# Side-chain swaps in a nanobody against 2-amino-4-deoxychorismate dehydrogenase

The target was the enzyme 2-amino-4-deoxychorismate dehydrogenase, possibly just one domain of it, and the binder was a nanobody.

Target sequence: MKVVAFNGSPRKNGNTFASLKIVLSKLEQEGIETELIQLGGKRLSGCKACGGCIRNKDKRCTITDDDMNTFIAKMIEADGIIIGSPVYFGNVTPEVKALIDRSGFVSSANGGLFKRKVGAAVVAARRAGANFTYAAINFFFGINQMIVPNSSYWNMTLSRDIGDLEKDEEGKRTFATLGENMAWLLKKMA

Starting nanobody: QVQLVESGGGLVQAGASLRLSCAASGSISSGSMLLMGWYRQAPGKQRELVAAINVDSGVTNYADSVKGRFTISRDRAKNMVYLQMNSLKPEDTAVYYCNFIQFEFRPVDESWGQGTQVTVSS

Predicted starting complex, target first:
Amino acid sequence: MKVVAFNGSPRKNGNTFASLKIVLSKLEQEGIETELIQLGGKRLSGCKACGGCIRNKDKRCTITDDDMNTFIAKMIEADGIIIGSPVYFGNVTPEVKALIDRSGFVSSANGGLFKRKVGAAVVAARRAGANFTYAAINFFFGINQMIVPNSSYWNMTLSRDIGDLEKDEEGKRTFATLGENMAWLLKKMA
Amino acid sequence: QVQLVESGGGLVQAGASLRLSCAASGSISSGSMLLMGWYRQAPGKQRELVAAINVDSGVTNYADSVKGRFTISRDRAKNMVYLQMNSLKPEDTAVYYCNFIQFEFRPVDESWGQGTQVTVSS
């Protein structure tokens, strides 16, 4: 079993990264293979509305001058997909939105490539906007017929500066419980 | 289902122009993304994409062999798609098929016309 996680933050070692590492650590303790992909900071085009993936039906986006098709292939291969994002103006980062839109069209065009995969959102917020960001990621899981395990709270931390997650005991517990529940679900589905 | 009627094929000399038309009718969903295109099949060859258009966004795509010579366009009011074929070559001789896709995530609903012959004499 394999889980791919995407760090949507341009801060490679910030609170989003740290939050994702807690979830992935719990998955690895249960013998689940994980991969963490740095998504934030990469040059990724948005969807161009060309219809090419729908026409070609080859599980690929027709835009090939960035890494998106590599990411889509990893999502198709994985049994679980974790999307982590900070809050930028009450929503996900642009790189996360590009991943959502382009992978979503490719998946839908090919009969629902993410159907019944396990999905989880992970959000790091300085202050406001965590709920909308969490919801935006979950809408992607919902339209793809994915199965979303919950935790002891919403999958978020209120942490401003790098390192602040270490002071958020409830946030750390939430991410640990998410990893445990996700591992349990993946093993039951196998 | 969607019915497609092509017209505009014929016999022409090399260097001439033709305009193909495709009229779509039937059960067209107002909420679907609509994609139309022209494919061609020459004797002994596989059907190949010639030109495509996203009817909603206007974004187009062309085979390399026709770029600069062929132009796909649409008339949303009439549910029509056109292929303007300029500077025709004998290699363009084929049956040309209109293709229609309506996509509302799942399933993909695809329809084909009966085809129209284009023959380009040298």

The site spanned two patches on the target. One ran from K48 to K57, including loop residues A49, C50 and G51 and helical I54 and R55. The other comprised helical F105, S108, A109, I143 and N144, with loop residues G111, G112 and Q145.

Every structure and binding change here was predicted by a computational model, not measured. Numbering is sequential along each chain rather than by an antibody scheme. All swaps were in the nanobody, each made on the best design so far, the working design.

## Round 1: F105→E

The predicted effect of F105→E in CDR3 was strongly negative. The phenylalanine had rested against the target's S108 and I143, and with glutamate the model could not place the nanobody reliably. Trading a nonpolar contact for a charge may have been costly.

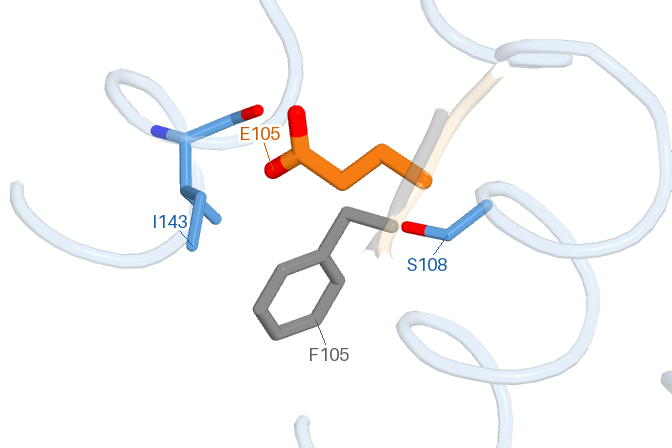
F105→E, laid onto the earlier design's pose near target S108 and I143, with the old side chain gray, the new one orange and target residues blue. Dashes in these pictures mark polar contacts in a single prediction; the description keeps to bonds found in a majority of the models.

## Round 2: F105→Q

F105→Q scored far below the working design. Glutamine is uncharged, yet it too left the pose uncertain, so charge alone could not explain round 1. This version of the nanobody may have relied on the ring's contact with target S108 and I143.

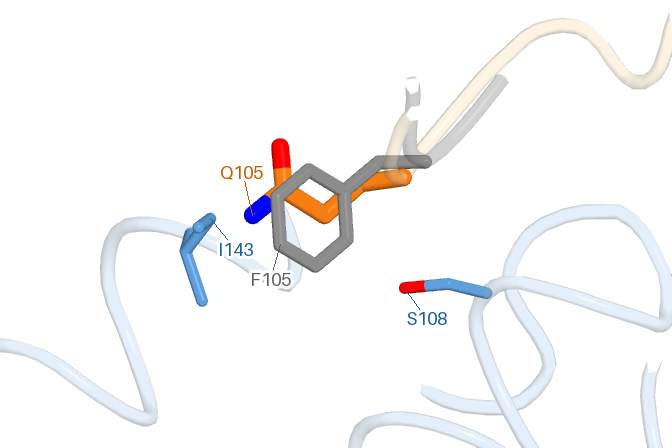
F105→Q, laid onto the earlier design's pose near target S108 and I143.

## Round 3: L35→D

L35→D in CDR1 was predicted to be very harmful. Leucine had fitted against the target's G51 and I54, and no dependable pose emerged without it. Aspartate is shorter and costly to strip of water, probably a poor match for that nonpolar surface.

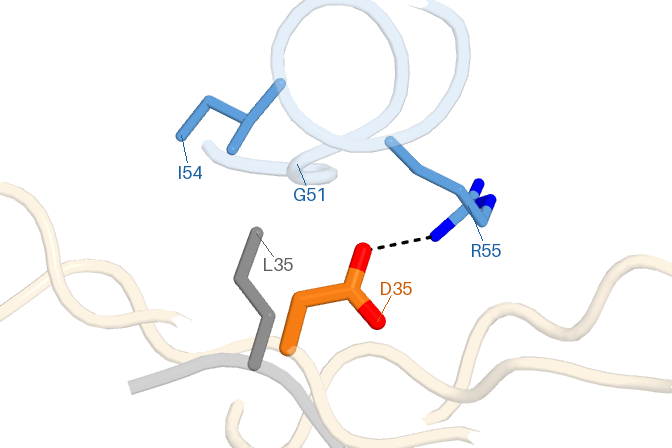
L35→D with target G51, I54 and R55.

## Round 4: I53→F

With I53→F in CDR2, predicted binding was sharply reduced. Isoleucine had only grazed target R55, so its contacts do not explain why the pose became uncertain. The larger ring may have disturbed the nanobody's own packing.

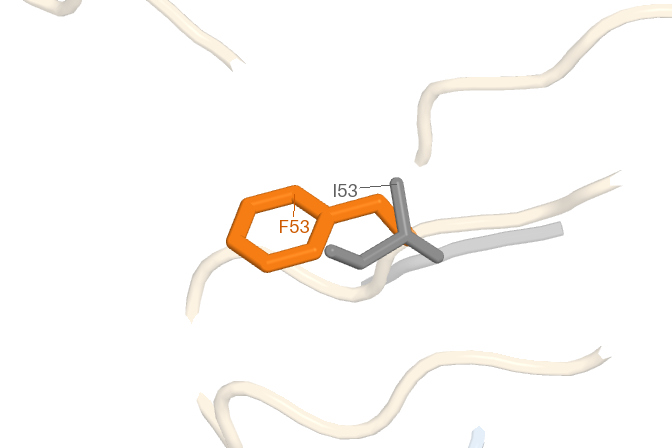
I53→F, with no target residue close enough to draw.

## Round 5: N54→W

N54→W in CDR2 was predicted to impair binding severely. Asparagine had hydrogen-bonded to the backbone of target A49, whereas the variant had no convincing pose. Tryptophan was probably too bulky to make the same close approach.

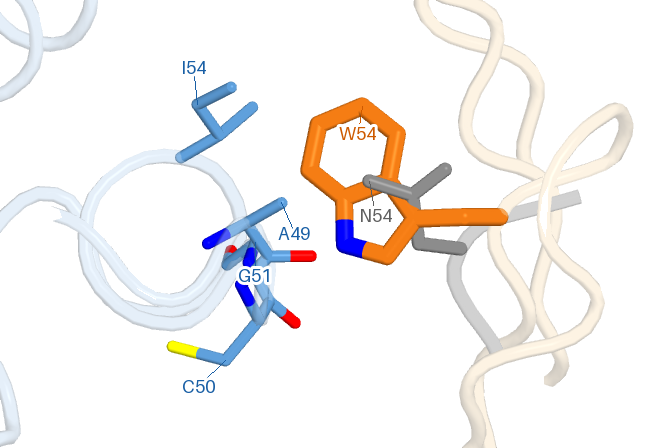
N54→W with target A49, C50, G51 and I54.

## Round 6: L35→Y

L35→Y scored well below the working design, by a large margin. As with aspartate, the model could not settle on a pose. Together, the two swaps suggested that the space beside target G51 and I54 suited a medium-sized, nonpolar side chain.

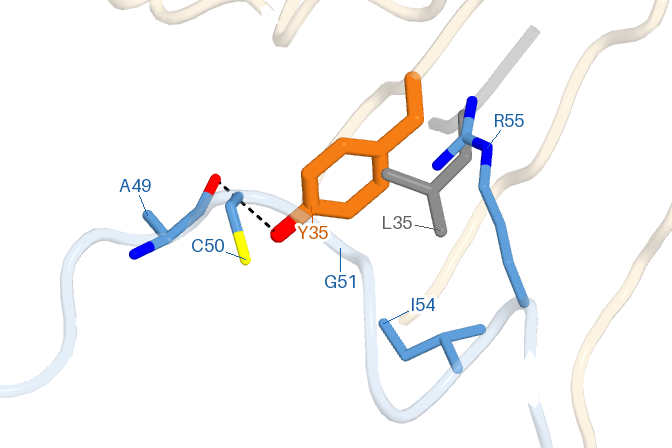
L35→Y with target A49, C50, G51, I54 and R55.

## Round 7: S57→E

S57→E in CDR2 was predicted to improve binding, and it entered the working design. Serine and glutamate both just brushed target A49, leaving the gain unexplained by contacts. A negative charge may have suited this patch, which is rich in lysine and arginine.

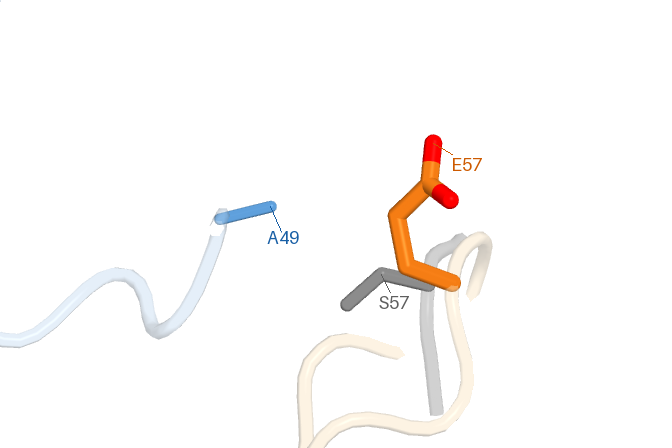
S57→E with target A49.

## Round 8: V59→Y

The predicted effect of V59→Y in CDR2 was negative. Valine had lain against target A49 and C50. Tyrosine kept C50 but traded A49 for K48, while the nanobody's R106 lost touch with target G112. The larger ring may have nudged the whole binder.

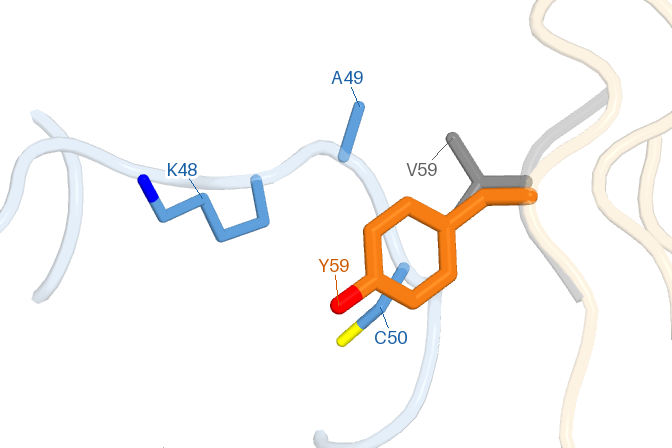
V59→Y with target K48, A49 and C50.

## Round 9: I101→V

I101→V in CDR3 reduced predicted binding greatly. Isoleucine had leaned on target R55, but valine, one carbon smaller, only skimmed target I54. The nanobody's F105 also lost target I143, and its R106 lost G112. That extra carbon may have helped seat the whole loop.

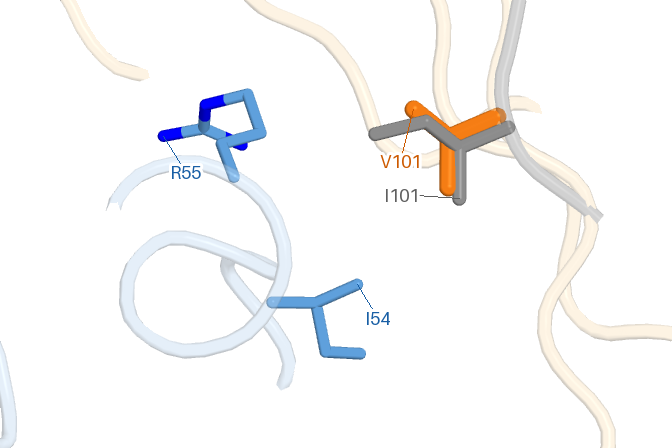
I101→V with target I54 and R55.

## Round 10: R106→P

R106→P in CDR3 left predicted binding essentially unchanged and was not kept. Arginine had lain along target G111 and G112, while proline made only glancing contact with S108. The arginine's contacts apparently contributed little.

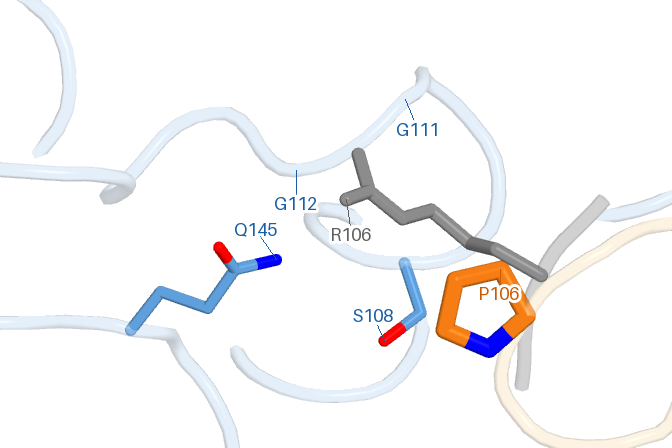
R106→P with target S108, G111, G112 and Q145.

## Round 11: E110→Y

E110→Y in CDR3 was predicted to be harmful. Glutamate had formed a salt bridge with target K57. Tyrosine rested against that lysine and hydrogen-bonded to the backbone of target I54, but the nanobody's R106 lost G112 and its V108 lost I54. The new contacts seemingly could not replace the charge pair and lost packing.

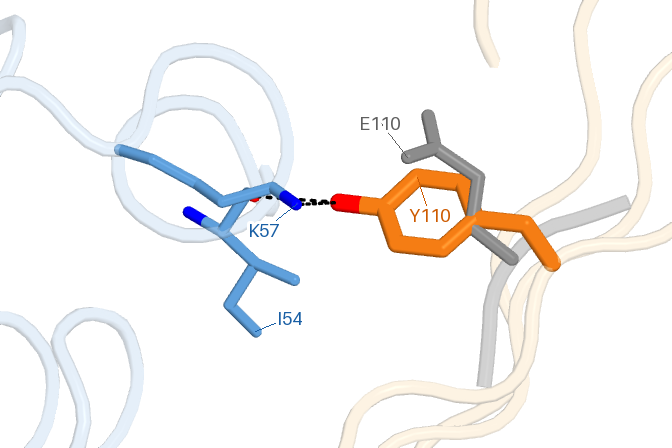
E110→Y with target I54 and K57.

## Round 12: R106→E

R106→E scored about level with the working design, so arginine stayed. Glutamate retained contact with target G111, hydrogen-bonded to the backbone of G112 and formed a salt bridge with K115. These attractive pairings brought no clear predicted gain, perhaps because water competes for them.

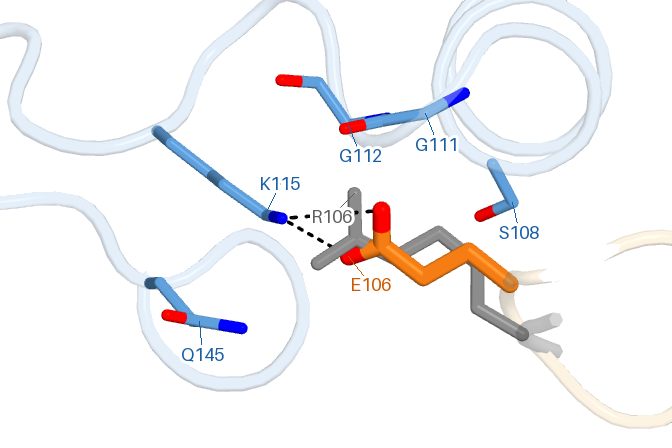
R106→E with target S108, G111, G112, K115 and Q145.

## Round 13: F105→L

F105→L was predicted to be harmless, though it offered no gain and was set aside. Leucine kept the contact with target I143 but not S108, and the nanobody's A52 lost target R55. An aromatic ring appeared dispensable here.

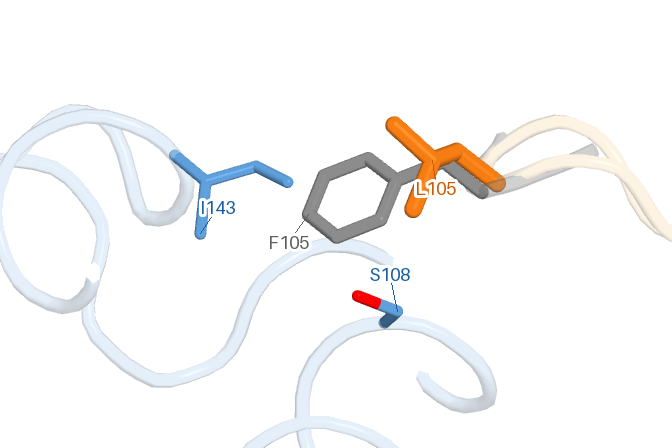
F105→L with target S108 and I143.

## Round 14: P107→N

The predicted effect of P107→N in CDR3 was positive, and it joined E57 in the working design. Neither residue touched the target consistently, but elsewhere the nanobody's Y39 gained contact with target R55 and its E57 settled against A49. Removing proline's backbone constraint may have let the binder sit differently.

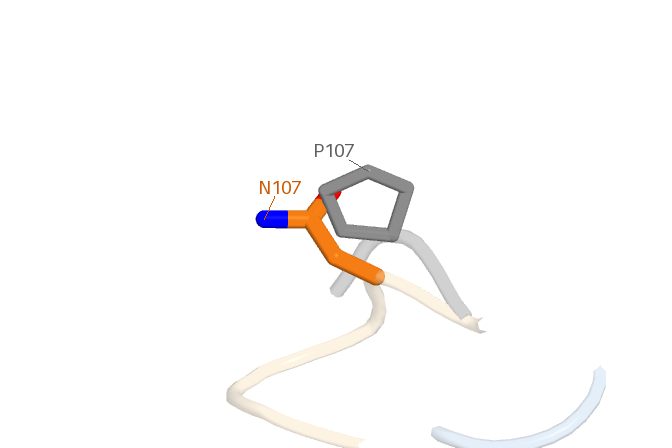
P107→N, with no target residue near enough to draw.

## Round 15: F105→Q

F105→Q, tried on the updated design, left predicted binding about the same and was not adopted. Phenylalanine had been touching target I143, while glutamine found no lasting partner. The same swap had been very harmful in round 2, so E57, N107 or both had apparently eased the dependence on this position.

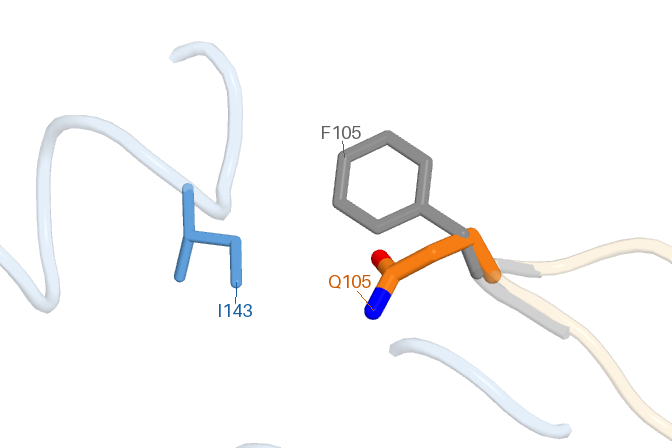
F105→Q with target I143.

## Round 16: G37→A, N61→D and F105→H

Together, G37→A, N61→D and F105→H scored above the working design, and all were carried forward. In CDR1, alanine grazed target R55 as glycine had. In CDR2, aspartate gave up asparagine's faint contact with target C50. Histidine preserved the contact with target I143, while the nanobody's framework L49 lost R55. The contacts offered no clear explanation, and no single swap can be credited.

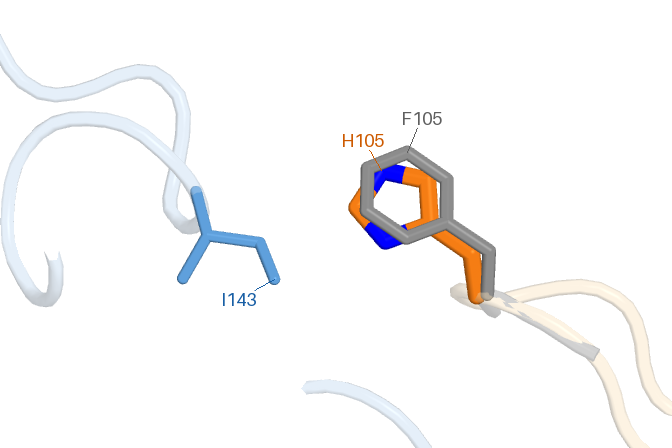
F105→H with target I143.

## Round 17: R106→S

R106→S was predicted to be neutral and was not retained. By now arginine touched target S108, G111, G112 and N144 and hydrogen-bonded to the backbone of I143. Serine merely brushed S108 and G112, again suggesting that this well-connected arginine added little.

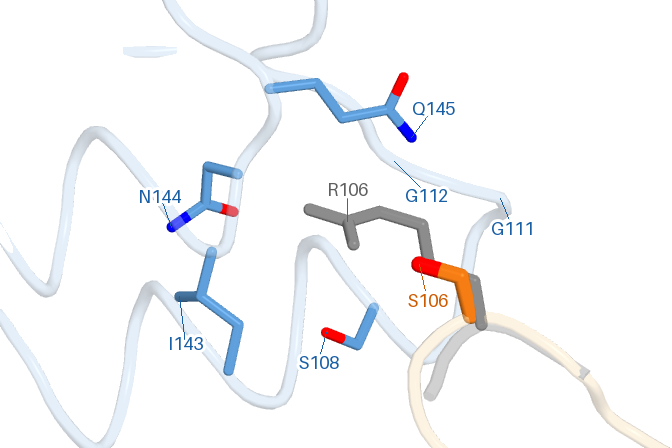
R106→S with target S108, G111, G112, I143, N144 and Q145.

## Round 18: N54→D, F103→A and V108→I

The combination of N54→D, F103→A and V108→I was predicted to impair binding drastically, and no reliable pose remained. Asparagine had bonded to target A49's backbone, phenylalanine had nestled among target I54, F105, S108 and A109, and valine had touched target I54 and K57. Aspartate lacks asparagine's donor group, alanine would leave a gap, and isoleucine adds bulk. Any of these could have contributed.

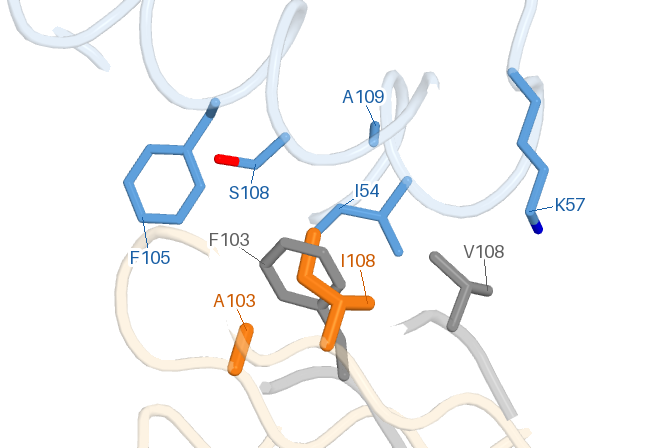
F103→A and V108→I with target I54, K57, F105, S108 and A109.

## What this target wants

The best design came from round 16 and carried G37→A, S57→E, N61→D, F105→H and P107→N. It scored far above the start, with moderate confidence in its predicted interface.

Final nanobody: QVQLVESGGGLVQAGASLRLSCAASGSISSGSMLLMAWYRQAPGKQRELVAAINVDEGVTDYADSVKGRFTISRDRAKNMVYLQMNSLKPEDTAVYYCNFIQFEHRNVDESWGQGTQVTVSS

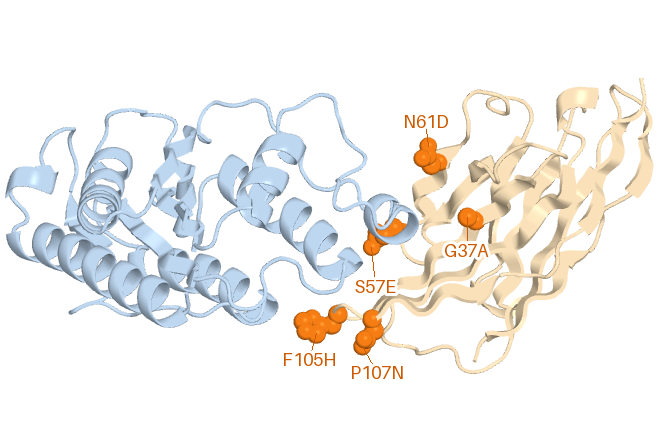
The final complex, with the target pale blue, the nanobody pale orange and side chains that differ from the start as orange spheres.

The predictions favored closely fitted nonpolar side chains on the binder: L35 against target G51 and I54, I101 against R55, and a compact V59 against C50. Binder F103 bridged the two patches, with M33 and V108 adding nearby packing, though none of these was tested alone. The polar contacts worth preserving appeared to be binder N54's hydrogen bond to the A49 backbone and E110's salt bridge with target K57.

Away from those contacts, the model preferred glutamate at binder position 57 and asparagine over proline at 107. Position 106 accepted very different side chains, while 105 tolerated glutamine only in a later design.

The predictions argued against larger aromatic residues at binder positions 35, 53, 54 and 59, aspartate at 35, shortening I101, and giving up the negative charge at 110.